Paired mutations in a nanobody directed at a DUF4248 domain

A helix-borne tryptophan was the most distinctive residue of the site, which also comprised tyrosines and other helical residues and a short loop. The target was a DUF4248 domain-containing protein from Bacteroidaceae, and the binder a 125-residue nanobody. All structures and binding changes described here were computed, and none was measured in the laboratory.

Target sequence: MTKQELALQYFPDATSETAVRHLTRWIARCYPLAQALAGTGYQSRNRTFTWKQVTLIRQYLGEPATAS

Starting nanobody: QVQLQESGGGTVQPGGSLKLSCSAAPEIAYYINAMGWFRQAPGQEREFVAGITLFIGRTYYADSVKGRFTISRDNAMNAVYLQMNSVKAEDTAVYYCAAAKRAIDLRREEYYDYWGQGTQVTVSS

Folding the sequences together gives this model.
């Protein structure tokens, strides 16, 4: 899944660039999520998330409103 | 060392209102992403009341309190609140604040990593 796709699920009313910026900021400020993602090899410059990384983001931040 | 501190408990008449507060200590505040309220009446199992995700702000309620109780958050204060309106005798219980590192299923106590000591709410005439 791309960062843009997941970010738009959390911020559906934003542009894709703005949504990615917001999601990236939430990841950086959520310390246990940032640590868990780092353990998977995630870097902020990555354009995609693996299945495991998407799962971690949803587990720490909660389900996005549009993911139902 | 207290990691979650409840306040606002007390006695209230049926139909009345009461607001509970819970603040998270600084040493856990960066690690938690969900907070919730549970309650336990004498001789009963502890049950979910309300929960909120701290980043998104999505709220969850037990069916028994929907429309009467409102959970809210103040991320600047690392705090959550439970506004209890139209209270009933069945709301009498010890209310526990809980917090979780992960926002997986806010209704299940197994997913909460930190617990307060509890605050008594008594609904009586």
């Amino acid at each position: 899944m791309t960062k843009q796709e997941l970010a738009l699920q959390y911020f559906p009313d934003a542009t894709s660039e703005t949504a990615v910026r917001h999601l990236t900021r939430w990841i950086a400020r959520c310390y246990p999520l940032a640590q868990a993602l780092a353990g998977t090899g995630y870097q902020s410059r990555n354009r995609t998330f693996t299945w495991k990384q998407v799962t971690l983001i949803r587990q720490y931040l909660g389900e996005p409103a549009t993911a139902s | 060392q207290v990691q979650l501190q409840e306040s606002g408990g007390g006695t209230v008449q049926p139909g009345g209102s009461l607001k509970l507060s819970c603040s998270a200590a600084p040493e856990i505040a960066y690690y938690i992403n969900a907070m919730g309220w549970f309650r336990q009446a004498p001789g009963q199992e502890r049950e979910f009341v309300a929960g909120i995700t701290l980043f998104i702000g999505r709220t969850y309620y037990a069916d028994s309190v929907k429309g009467r109780f409102t959970i809210s958050r103040d991320n600047a204060m690392n705090a959550v609140y439970l506004q209890m309106n139209s209270v009933k005798a069945e709301d009498t219980a010890v209310y526990y604040c809980a917090a979780a590192k992960r926002a997986i299923d806010l209704r299940r106590e197994e997913y909460y990593d930190y617990w307060g000591q509890g605050t008594q709410v008594t609904v009586s005439s």

Numbering was sequential along each chain, with no antibody scheme applied. Each mutant was made from and compared with the best design so far, called the parent. All mutations were in the binder.

The first mutant combined A103Y and I104S in CDR3. A103 had formed a backbone-to-backbone hydrogen bond with target Q59, and I104 had packed against the same residue. With these mutations, the binder was expected to bind less tightly. It could not be placed reliably; tyrosine may have crowded the backbone pairing, or serine offered too little packing surface.

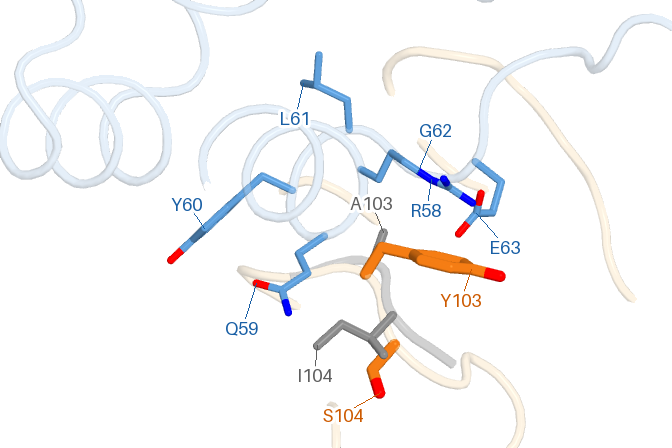
A103Y and I104S near target Q59 to G62, with old side chains in gray, new ones in orange and target residues in blue. These views use one predicted model apiece and draw its polar contacts as dashes; only those that persist from model to model count as bonds in the text.

Y31L in CDR1 was paired with R102F. Binder Y31 had rested on the target's own Y31, and R102 on target Q59 and Y60. In the presence of this pair, predicted binding was diminished. No dependable pose emerged, although a rigid ring may have fitted poorly where flexible arginine had lain.

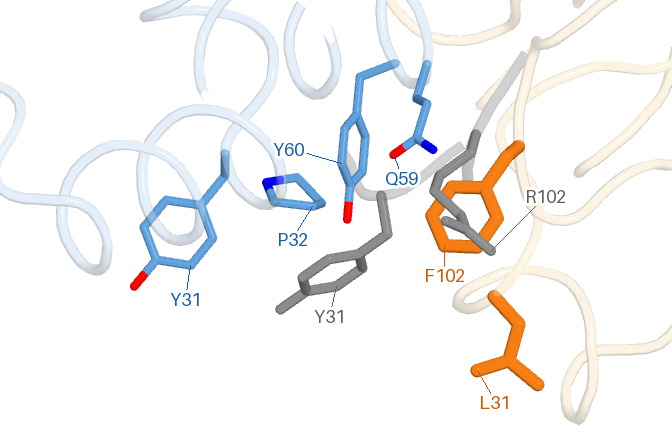
Y31L and R102F with target Y31, P32, Q59 and Y60.

A103Y was then combined with I104N, again replacing two residues that met target Q59. This variant was predicted to bind less tightly than the parent. Its placement was uncertain, and asparagine, like serine, left tyrosine bulk and lost hydrophobic surface as inseparable explanations.

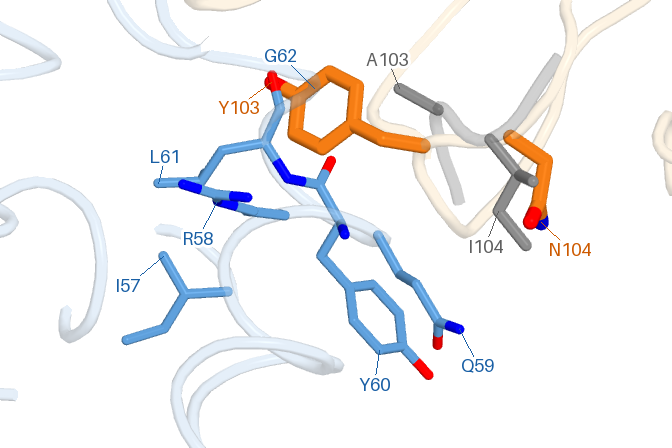
A103Y and I104N laid onto the parent's pose, near target R58 to G62.

F55E and I56L altered CDR2, where F55 had packed on target W26, C30 and L61, and I56 on target Y10, W26 and G62. Against the parent, the computed result was worse. The complex was unresolved, plausibly because a carboxylate is costly to bury among nonpolar side chains.

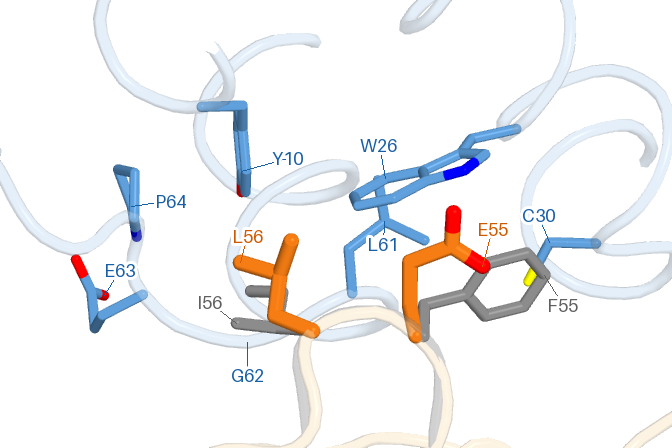
F55E and I56L laid onto the parent's pose, with target Y10, W26, C30 and L61.

Y31S and R102D replaced the ring lying on target Y31 and the arginine lying on target Q59 and Y60. With both, the binder was expected to bind more weakly. No interface could be assigned, but two short polar side chains probably covered the target's tyrosines poorly.

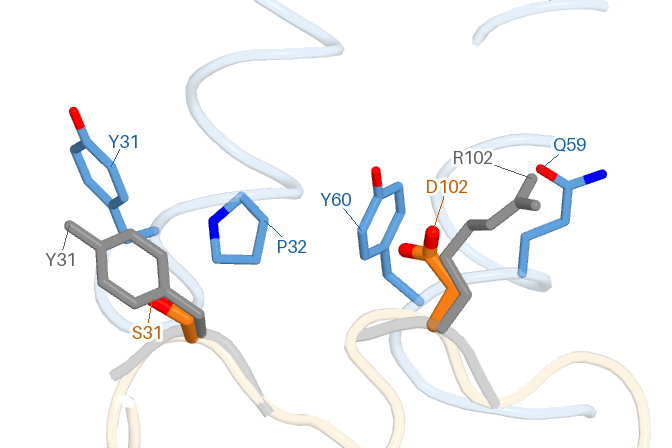
Y31S and R102D laid onto the parent's pose, with target Y31, P32, Q59 and Y60.

R102S and I104F changed two side chains that had packed on target Q59, the arginine also reaching Y60. In their presence, modelled binding appeared diminished. The pose was unreliable; any surface added by phenylalanine apparently did not offset the shortening at 102.

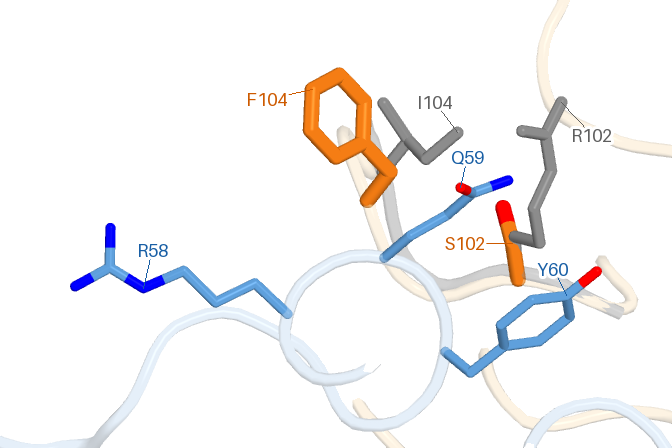
R102S and I104F with target R58, Q59 and Y60.

F55I and R102S removed the ring against target W26, C30 and L61 and the long chain against target Q59 and Y60. This variant was predicted to bind less tightly than the parent. It had no well-defined pose, perhaps because both patches lost packing surface at once.

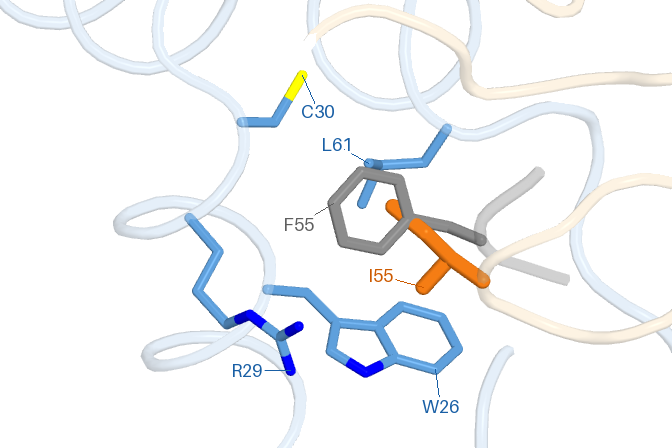
F55I with target W26, R29, C30 and L61.

N33Y and F55W enlarged the CDR1 residue on target Y60 and the ring beside target W26. Relative to the parent, the prediction was worse. No trustworthy arrangement was found, and either larger ring might have exceeded the available space.

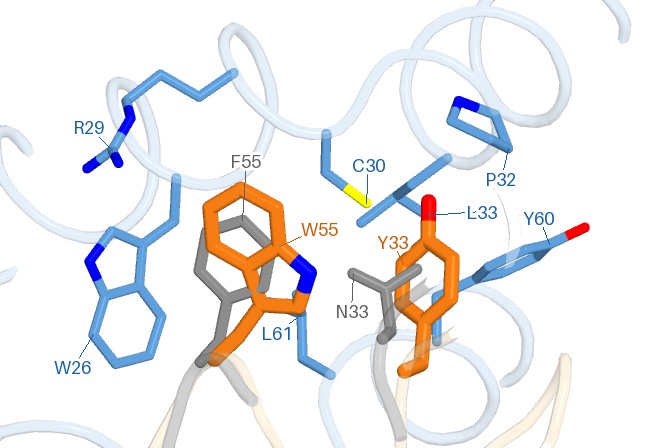
N33Y and F55W with target W26, C30, Y60 and L61.

I56P and R102L replaced residues that had touched target Y10, W26 and G62, and Q59 and Y60, respectively. With these mutations, weaker binding was expected. The binder's position was left undetermined; proline may have distorted CDR2 or fallen short of the aromatic rings.

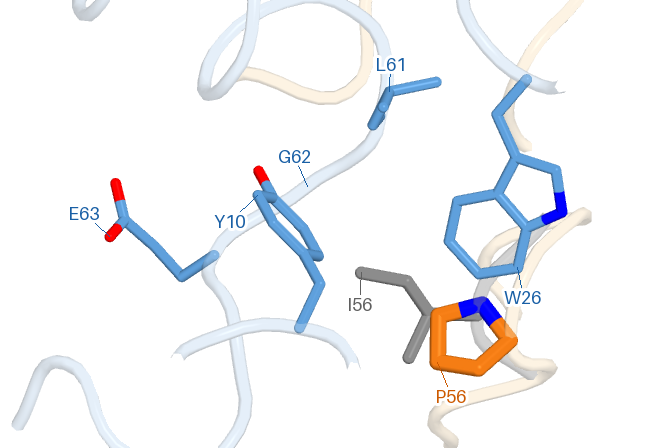
I56P laid onto the parent's pose, with target Y10, W26 and G62.

I56V and R102F shortened the side chain on target Y10 and W26 and put a ring in place of the arginine on target Q59 and Y60. In their presence, predicted binding declined. Without a credible pose, reduced reach at 56 could not be distinguished from a poor fit at 102.

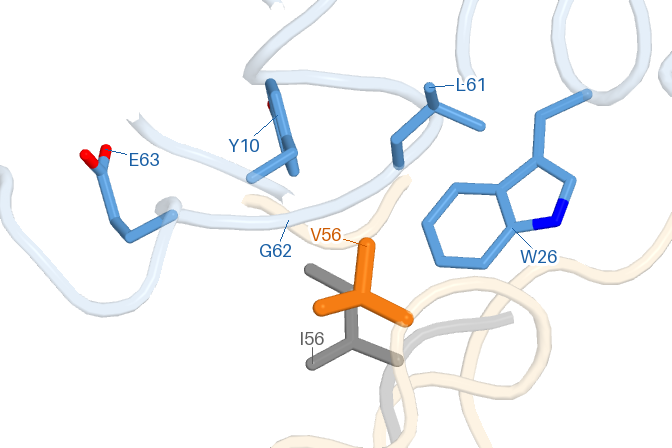
I56V with target Y10, W26 and G62.

Y31S and I56K replaced residues packed on target Y31 and on target Y10, W26 and G62. This variant was predicted to bind less tightly than the parent, which was still the starting design. Its contacts could not be established, although lysine would have brought a charge into a largely nonpolar patch.

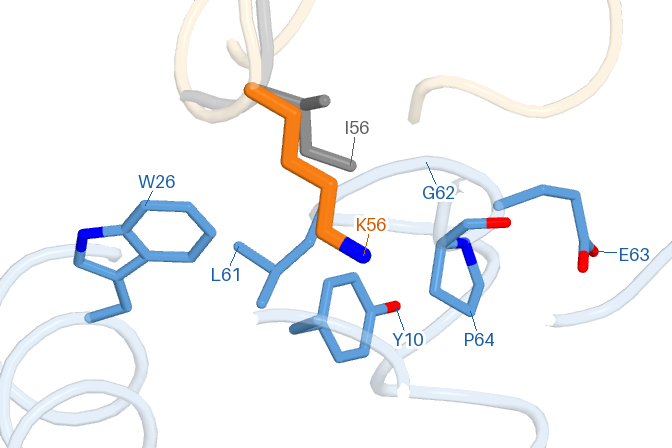
Y31S and I56K laid onto the parent's pose, shown at K56 with target Y10, W26 and P64.

L54R and I56M both lay in CDR2. L54 had made no steady target contact, whereas I56 had packed on target Y10, W26 and G62. The computed result was far better, and this mutant became the parent. M56 kept Y10 and W26 and reached target E63 and P64 in place of G62, while R54 only grazed target R29. Binder Y30 gained contact with target Y31, and binder N33 lost its packing on Y60. Long, flexible, uncharged methionine probably suited the space between the rings and the loop, though its effect was not separated from that of R54.

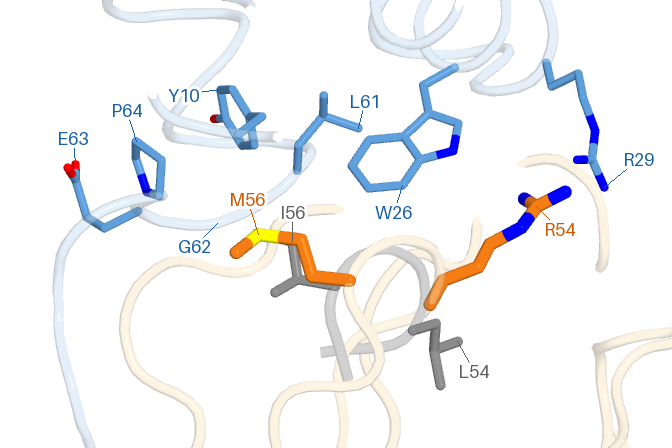
L54R and I56M with target Y10, W26, R29, E63 and P64.

R102L and A103V changed the arginine on target Q59 and Y60 and the alanine bonded to the Q59 backbone. With these mutations, the binder was expected to bind more tightly, and both were carried forward. L102 retained both contacts, and V103 kept the hydrogen bond while adding packing on target L61 and G62. Binder R54 now hydrogen-bonded to the backbone of target R29, and binder I104 left Q59. Leucine may have covered Y60 without the cost of burying a charge. Its earlier poor showing could have reflected the accompanying I56P or the different parent.

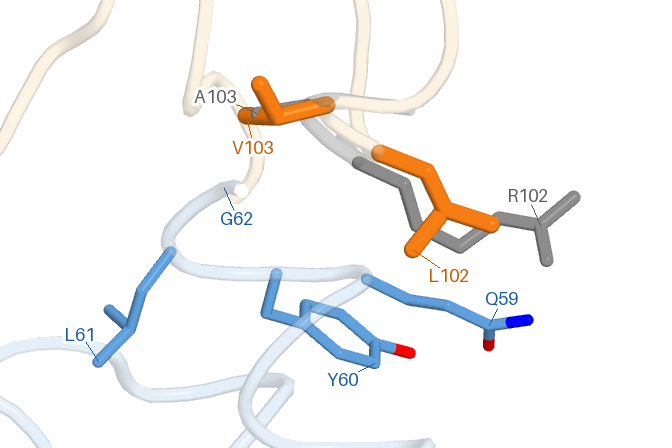
R102L and A103V with target Q59, Y60, L61 and G62.

Y31I and N33Y were made in CDR1. In this parent, binder Y31 packed on target P32, and N33 only brushed target C30 and Y60. In the presence of the pair, predicted binding was greatly diminished. No reliable pose remained. Both mutants containing N33Y had fared poorly, suggesting too little room for a ring there.

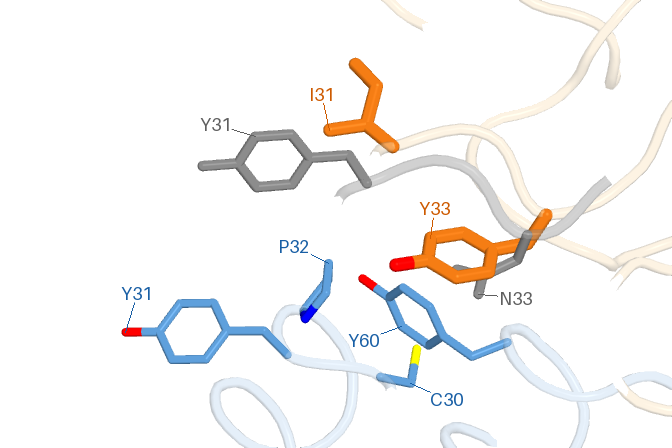
Y31I and N33Y with target C30, Y31, P32 and Y60.

Y31L and N33V replaced the same two residues, near target P32 and near C30 and Y60. This variant was predicted to bind more tightly than the parent and succeeded it. V33 packed on target Y60, whereas L31 made only glancing contact with P32, and binder V103 lost its contact with L61. The contacts pointed to a compact hydrophobic group at 33 as the likelier source of the gain, but neither mutation was tested alone.

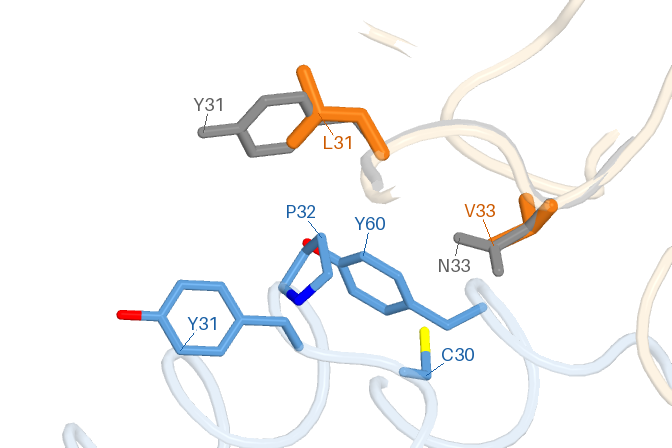
Y31L and N33V with target C30, Y31, P32 and Y60.

V103A was combined with Y111G in CDR3. V103 had bonded to the backbone of target Q59 and packed on G62, while Y111 had no steady target contact. The prediction was about equivalent, and the parent was retained. A103 preserved the hydrogen bond but lost G62, G111 stayed clear of the target, and binder I104 regained Q59. The backbone bond, which needs no particular side chain, may thus have mattered more than valine's extra packing.

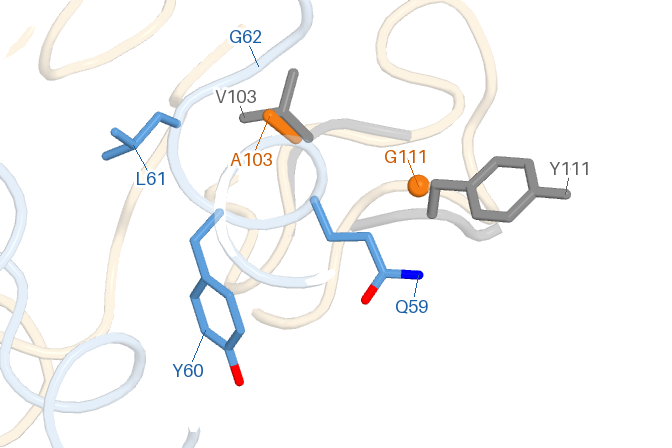
V103A and Y111G, shown at position 103 with target Q59 to G62.

Y30W and F55L replaced binder Y30, which lay on target Y31, and F55, which packed on target W26, R29, C30 and L61. With these mutations, the binder was expected to bind far less tightly. It could no longer be positioned with confidence. Leucine may have underfilled the phenylalanine site, or tryptophan may have been too large at 30.

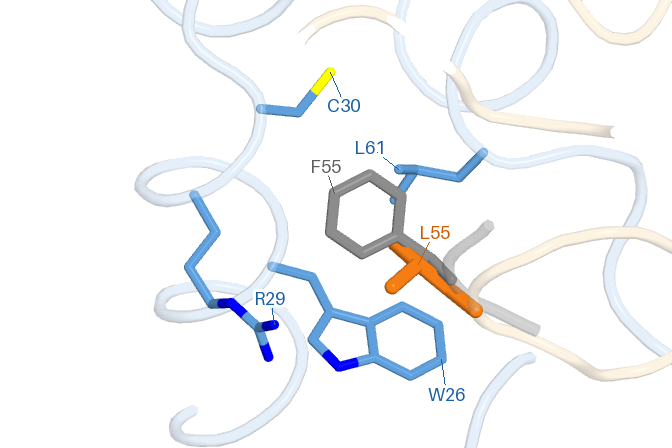
F55L with target W26, R29, C30 and L61.

The best design overall carried Y31L, N33V, L54R, I56M, R102L and A103V. Its predicted binding was far better than that of the starting nanobody, and its modelled interface was moderately confident.

Final nanobody: QVQLQESGGGTVQPGGSLKLSCSAAPEIAYLIVAMGWFRQAPGQEREFVAGITRFMGRTYYADSVKGRFTISRDNAMNAVYLQMNSVKAEDTAVYYCAAAKLVIDLRREEYYDYWGQGTQVTVSS

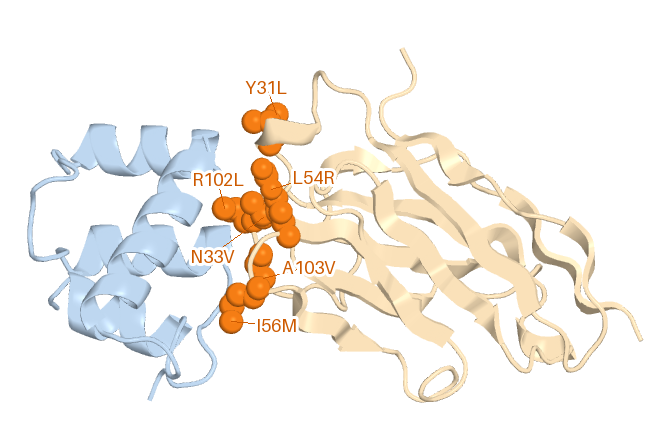
The final complex, with the target in pale blue, the binder in pale orange and side chains differing from the start as orange spheres.

The predictions favored a mostly hydrophobic interface centered on target W26 and Y60. In CDR2, they favored phenylalanine at 55 against target W26, R29, C30 and L61, and methionine at 56 spanning Y10, W26, E63 and P64, with arginine at 54 donating a hydrogen bond to the R29 backbone. Target Y60 was best covered by modest aliphatic side chains, valine at binder position 33 and leucine at 102. Position 103 suited a small residue, alanine or valine, that preserved the backbone bond to target Q59, while binder Y30 supplied a ring against target Y31.

Changes to avoid, on these predictions, were replacement of F55, aromatic rings at 33, 102 or 103, short polar residues at 102, and proline or lysine at 56. Because every mutant carried two mutations, these preferences remained inferences from pairs.